Client: A tyrosine on one of the target's strands touches two helices of the starting minibinder. The target is the Vibrio chaperone NapD.

Target: MPKNEVHISSLIVHVSPDYLETVKSQINLIDSAEVYGDSPEGKIVVVLETGAHGFITKTIDVINHLPHVLNTVMVYHQIETDLDDVDSNTGKQQSQVEGEV

Starting binder: RYRRQVRRLFNVFAAQMLVDYPDSKLARRSIEEVIRANDAGESDRDLLRFMHSILNYFMARSRPGQVLINLRRSVEEALAQ

Modelled complex:
């Protein structure tokens, strides 16, 4: 299954503010997740990076079930191809996909 | 190449702008414009410049948190590469 796709998603994880550092530590245990920022009112900026879209959904579900997590909002999801491969040409390319009907 | 770094910065930008400016329709529209530029095939450097301009605009008109300050610095460092 040699698909060289990287799925990158950004999330805002809302947590109880008193547990901000605890939840950040729990998220950082997830191999596909990295904490990039937070706010004192209990918002955590998380970037997910996985090789398959289904793992994004599973990871979000895991985060939503962590203790003290109130909800999780996905802000943006993108697929990056050929980060270290020839799956697509490097440089400028059009990534518009019109698959909705 | 540093494309992966740019993608990560872009994802942090989109999320952190919404965290810091949750009621701003202009912030949402600005994020959508960067997304459209990325989908249109703008270079990584031009995307960094676009994000940098938006950060400067919002941070000049508000009291930014430390995370946005660090984000702008990371964008500037990527531009210097």

Consultant: Every structure and change in binding here is predicted, not measured. The binder lays helix 1 across the target's strands, supported by helices 2 and 4. Each trial mutates the parent, meaning the best binder so far.

Client: What comes of Asn11 to Ser in helix 1 with Val67 to Lys in helix 4?

Consultant: Predicted binding is essentially unchanged, so the parent stays. Ser11 keeps the backbone hydrogen bond to target Ser10 but loses asparagine's other bonds and packing. Lys67 rests on target Gly37, as valine does.

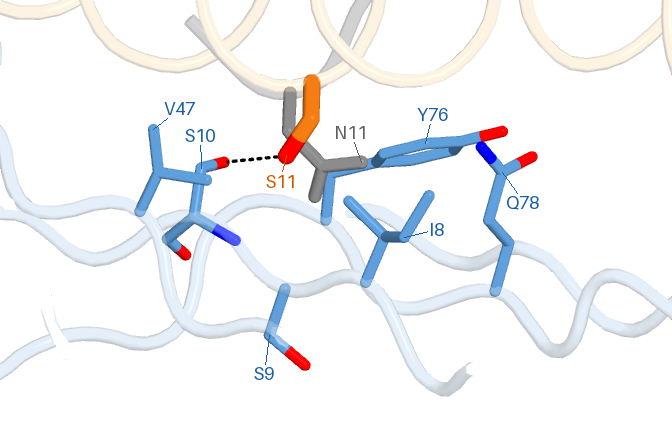
Asn11 to Ser near target Ser10, with the old side chain gray, the new orange and target residues blue. In every panel, a dashed line is a polar contact in that particular model; the description keeps to bonds found in a majority of the models.

Client: And Arg1 to Ser, Phe10 to Val and Asn11 to Gln?

Consultant: Predicted binding is greatly improved, making this the parent. Terminal Ser1 gains a hydrogen bond to target Asp82, and Val10 still meets target Tyr76. The longer Gln11 adds hydrogen bonds to target Gln78 and the Ile8 backbone. No single mutation can take the credit.

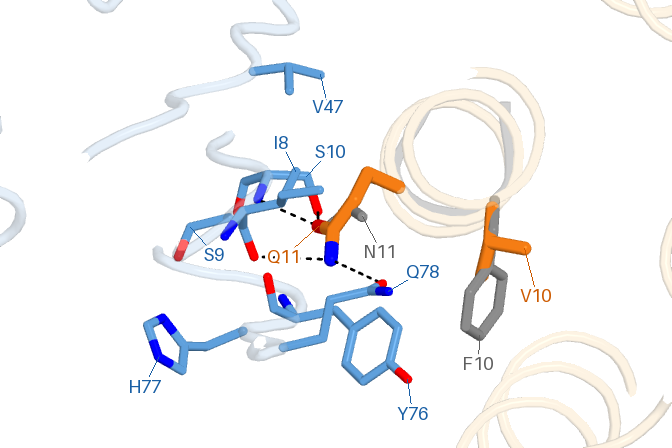
Asn11 to Gln and Phe10 to Val beside target Ile8, Ser10, Tyr76 and Gln78.

Client: What about Val10 to Tyr alone?

Consultant: It is a far poorer predicted binder. Tyr10 touches target Gln78 as well as Tyr76, but binder Arg3, Arg7 and Arg8 each lose packing. The bulky ring may keep helix 1 from settling.

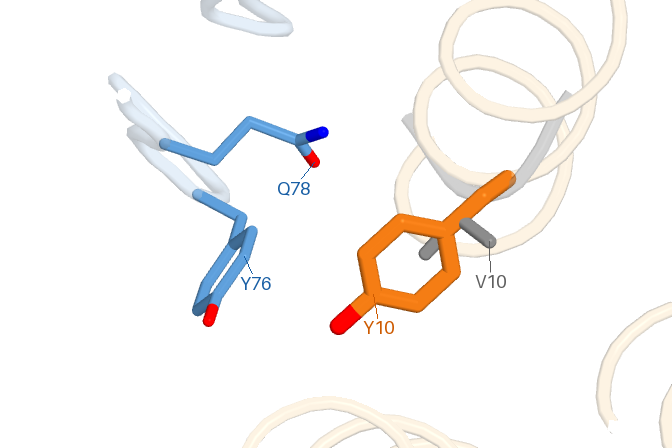
Val10 to Tyr beside target Tyr76 and Gln78.

Client: How does Val67 to Ser fare?

Consultant: The modelled interface improves markedly, and Ser67 is carried forward. It keeps the contact with target Gly37 and adds a hydrogen bond to the neighbouring Asp38 backbone, which binder Gln16 now bonds too. A small hydroxyl seems to suit this accessible backbone, whereas valine's side chain cannot hydrogen-bond.

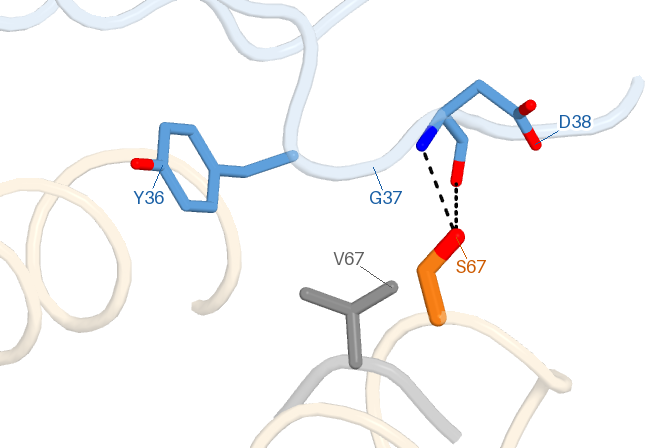
Val67 to Ser near target Tyr36, Gly37 and Asp38.

Client: What of Arg3 to Asp, Val19 to Arg and Ser67 to Tyr?

Consultant: Together they are predicted to impair binding severely. Asp3 puts a negative charge near target Glu80, Arg19 gives up valine's packing against target Ile12, and Tyr67 loses serine's bond to the target backbone. New hydrogen bonds from Arg19 and Tyr67 to target Asp38 apparently cannot compensate.

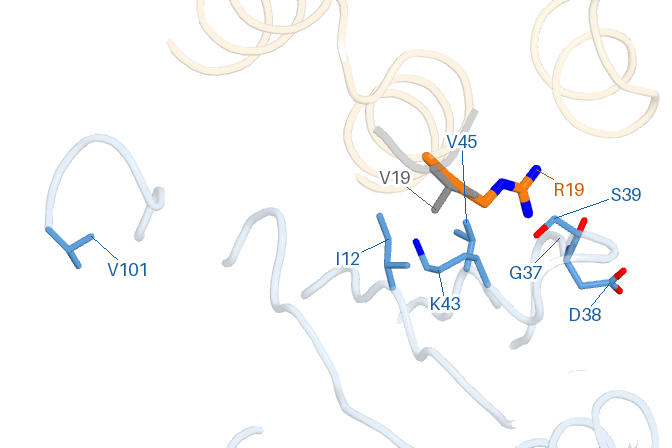
Val19 to Arg among target Ile12, Asp38, Lys43 and Val45.

Client: And Val12 to Ala, Ala15 to Asp and Asp20 to Ser, all in helix 1?

Consultant: Predicted binding is sharply reduced, and the binder cannot be placed reliably. In the parent, Val12 meets target Tyr36, Ala15 faces target Val45 and Val75, and Asp20 only grazes the target. Burying a charge against those valines is a plausible cause, though it is not isolated.

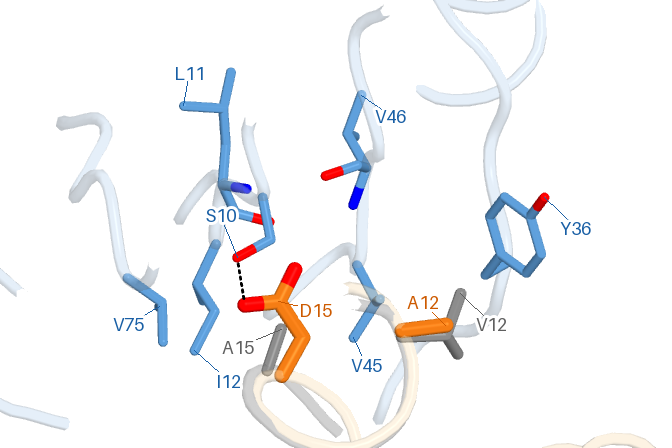
Ala15 to Asp and Val12 to Ala near target Tyr36, Val45 and Val75.

Client: What happens with Arg8 to Ile and Gln11 to Asn?

Consultant: This is a better predicted binder and becomes the parent. Position 8 trades a salt bridge with target Glu49 for hydrophobic contact with target Tyr36. Asn11 gives up the bonds to target Ile8 and Gln78 but keeps those to Ser10, while binder Arg7 gains packing on target Ile8 and Glu80. Glutamine's extra reach therefore looks dispensable.

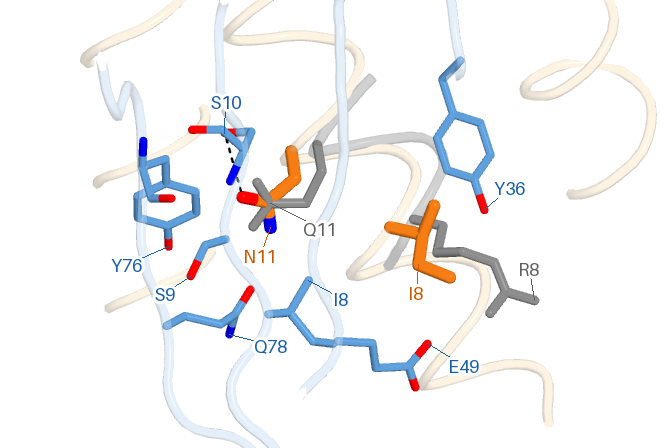
Gln11 to Asn and Arg8 to Ile near target Ser10, Tyr36 and Glu49.

Client: What does Asp39 to Val do in helix 2?

Consultant: It is expected to reduce affinity greatly. Valine cannot keep aspartate's hydrogen bond to target Tyr76, the binder shifts, and its Asn38 loses a bond to the same tyrosine. These polar contacts probably help position the binder.

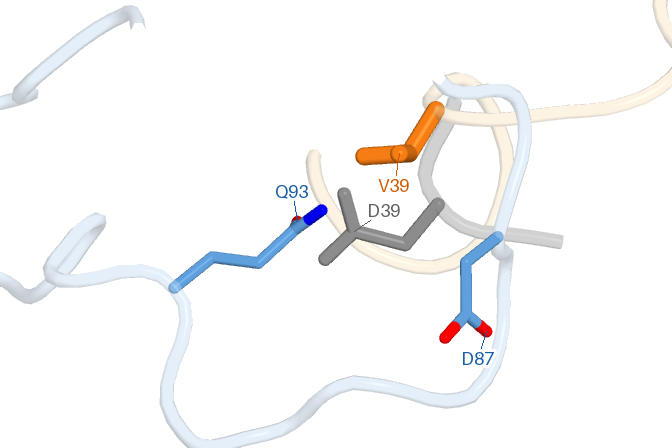
Asp39 to Val, with target Asp87 and Gln93 and the old binder overlaid on the new pose.

Client: How about Ser1 to Asp, Val19 to Gln and Ile35 to Thr?

Consultant: The modelled interface deteriorates badly. Asp1 loses serine's contact with target Asp87 and sits near the like charge of target Asp85. Gln19 still touches target Lys43 but no longer Ile12. Either change might outweigh the backbone hydrogen bond that Thr35 adds to target Tyr76.

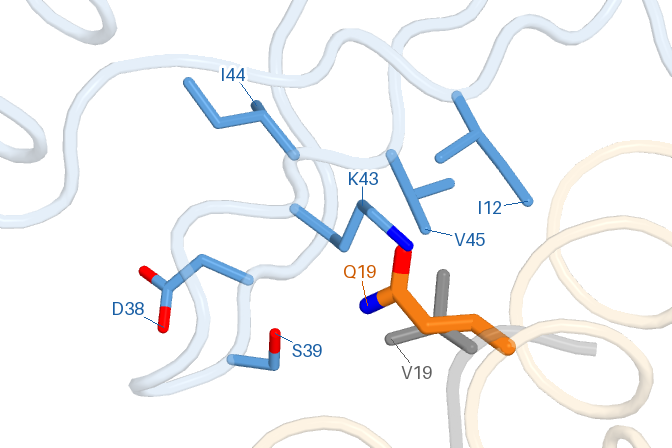
Val19 to Gln beside target Ile12 and Lys43.

Client: And Arg7 to Leu, Ala15 to Leu and Val19 to Gln?

Consultant: The result is a much poorer predicted binder, with no dependable pose. The parent's Arg7 lies along target Ile8, Gln78 and Glu80, its Ala15 against target Val45, and its Val19 against target Ile12. Leucine may be too large at position 15, but all three mutations could contribute.

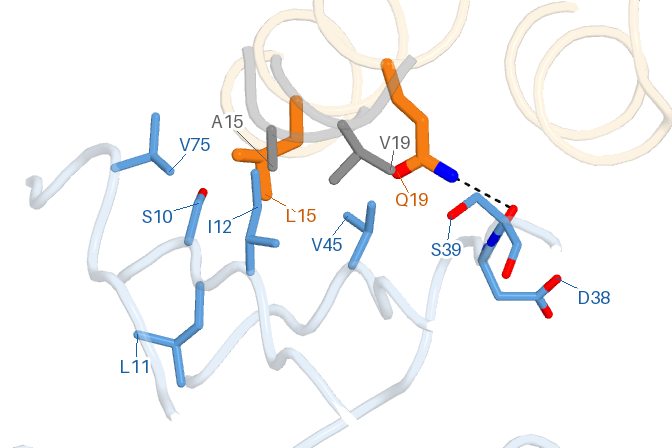
Ala15 to Leu and Val19 to Gln near target Ile12, Val45 and Val75.

Client: What follows from Arg7 to Lys, Gln16 to His and Asn38 to Ile?

Consultant: Predicted binding is heavily reduced, and the new contacts are uncertain. In the parent, Gln16 bonds to the target's Asp38 backbone and Asn38 to target Tyr76 and Gln78. Isoleucine has no polar side chain for that job, and histidine and lysine may fit differently from the residues they replace.

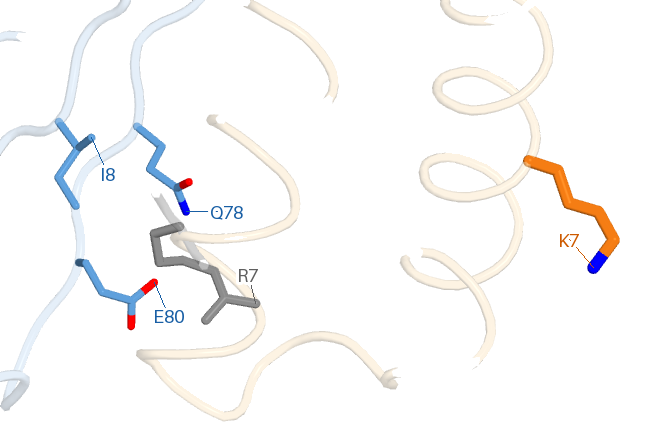
Arg7 to Lys, overlaid on the parent's pose, near target Ile8, Gln78 and Glu80.

Client: What about Asn11 to Ser with Val19 to Asp?

Consultant: The pair is predicted to impair binding strongly. The binder moves, Ser11 loses asparagine's packing, and Asp19 forms a salt bridge with target Lys43 but leaves target Ile12. Since Ser11 is tolerated in the first trial, suspicion falls on Asp19, although the backgrounds differ.

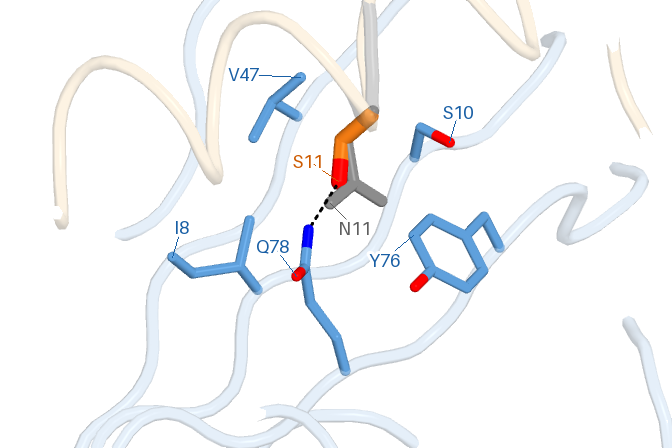
Asn11 to Ser near target Ser10 and Gln78, with the old binder overlaid on the new pose.

Client: And Arg7 to Val, Asn11 to Val and Val12 to Ser?

Consultant: They are expected to reduce affinity substantially, and no trustworthy pose emerges. Val7 lacks arginine's reach, Val11 lacks the amide that bonds to target Ser10, and Ser12 offers target Tyr36 less hydrophobic surface. Any of these could matter.

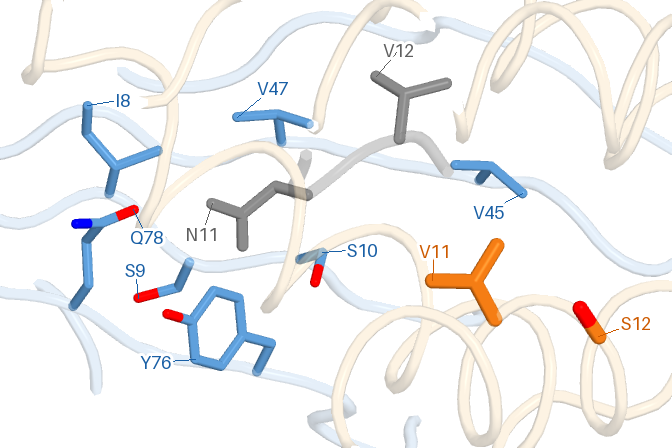
Asn11 to Val and Val12 to Ser, overlaid on the parent's pose, near target Ser10, Val45 and Val47.

Client: How do Ser1 to Asp, Tyr2 to Phe and Gln16 to Ser fare?

Consultant: Predicted binding is reduced. Asp1 and Phe2 lose touch with target Asp87, which Tyr2 only brushes anyway. Ser16 loses glutamine's bond to the target's Asp38 backbone and most of its contact with target Val45, probably because it is too short.

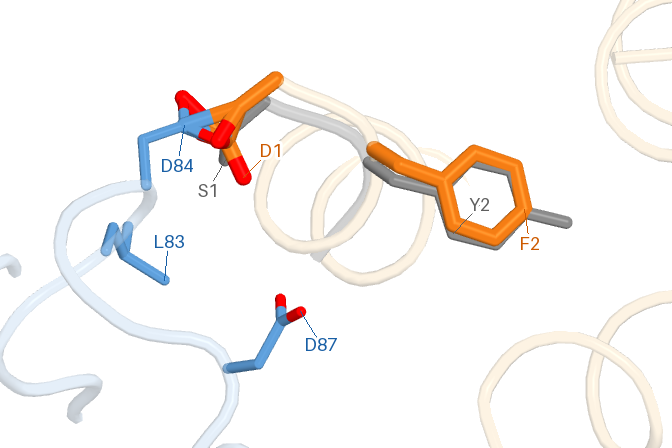
Ser1 to Asp and Tyr2 to Phe near target Leu83, Asp84 and Asp87.

Client: What of Arg4 to Gly, Ile8 to Tyr and Val10 to Leu?

Consultant: The modelled interface deteriorates greatly, and the binder shifts. Gly4 loses the salt bridge to target Glu49 and may loosen the helix. Tyr8 leaves target Tyr36 for Glu34 and Val47. Leu10 still meets target Tyr76, but binder Asp39 no longer bonds to it.

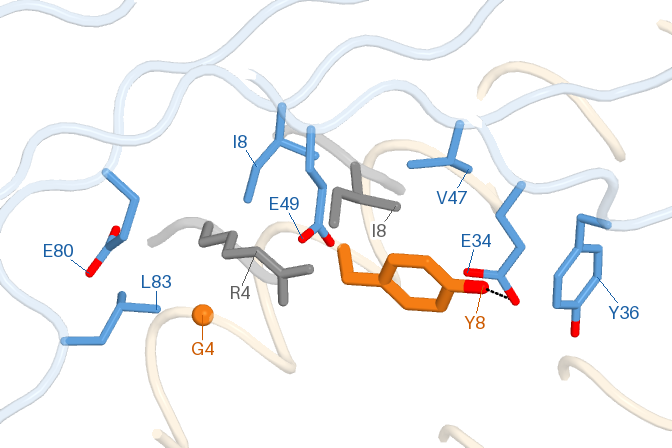
Ile8 to Tyr and Arg4 to Gly near target Glu34, Tyr36, Val47 and Glu49.

Client: And Asn11 to His alone?

Consultant: It gives a far poorer predicted binder with no reliable placement. Asn11 sits among target Ile8, Ser10 and Tyr76, where a rigid ring may fail to fit or hydrogen-bond as asparagine, glutamine and, to a degree, serine can.

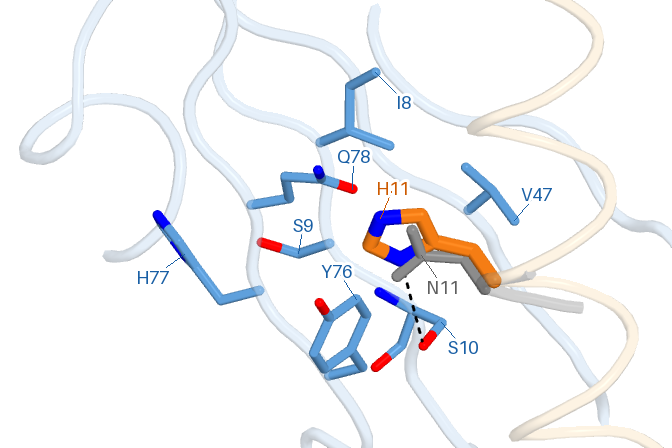
Asn11 to His among target Ile8, Ser10 and Tyr76.

Client: Which design comes out best overall?

Consultant: The one carrying Arg1 to Ser, Arg8 to Ile, Phe10 to Val and Val67 to Ser, with position 11 back at Asn. It is a far better predicted binder than the start, with a confidently modelled interface.

Sequence: SYRRQVRILVNVFAAQMLVDYPDSKLARRSIEEVIRANDAGESDRDLLRFMHSILNYFMARSRPGQSLINLRRSVEEALAQ

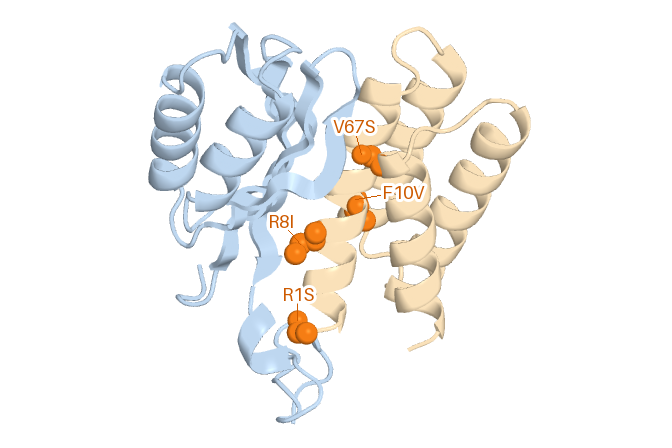
The final complex, with the target pale blue, the binder pale orange and side chains that differ from the start as orange spheres.

Client: So what does this target want from a binder?

Consultant: The predictions favor an amide at binder position 11, bonding to target Ser10, amid compact hydrophobic side chains. Binder Ile8 and Val12 cover target Tyr36, Val10 meets target Tyr76, Ala15 fits against target Val45, and Leu18 and Val19 cover target Ile12.

Around that core, they favor binder Asn38 and Asp39 bonding to target Tyr76, Gln16 and Ser67 bonding to the target's Asp38 backbone, and arginines at 3, 4 and 7 facing target Glu49 and Glu80.

Single mutations argue against tyrosine at binder position 10, histidine at 11 and valine at 39. Combined mutations suggest, less firmly, avoiding acids at 1 and 3, bulk or charge at 15, and polar or charged side chains at 19.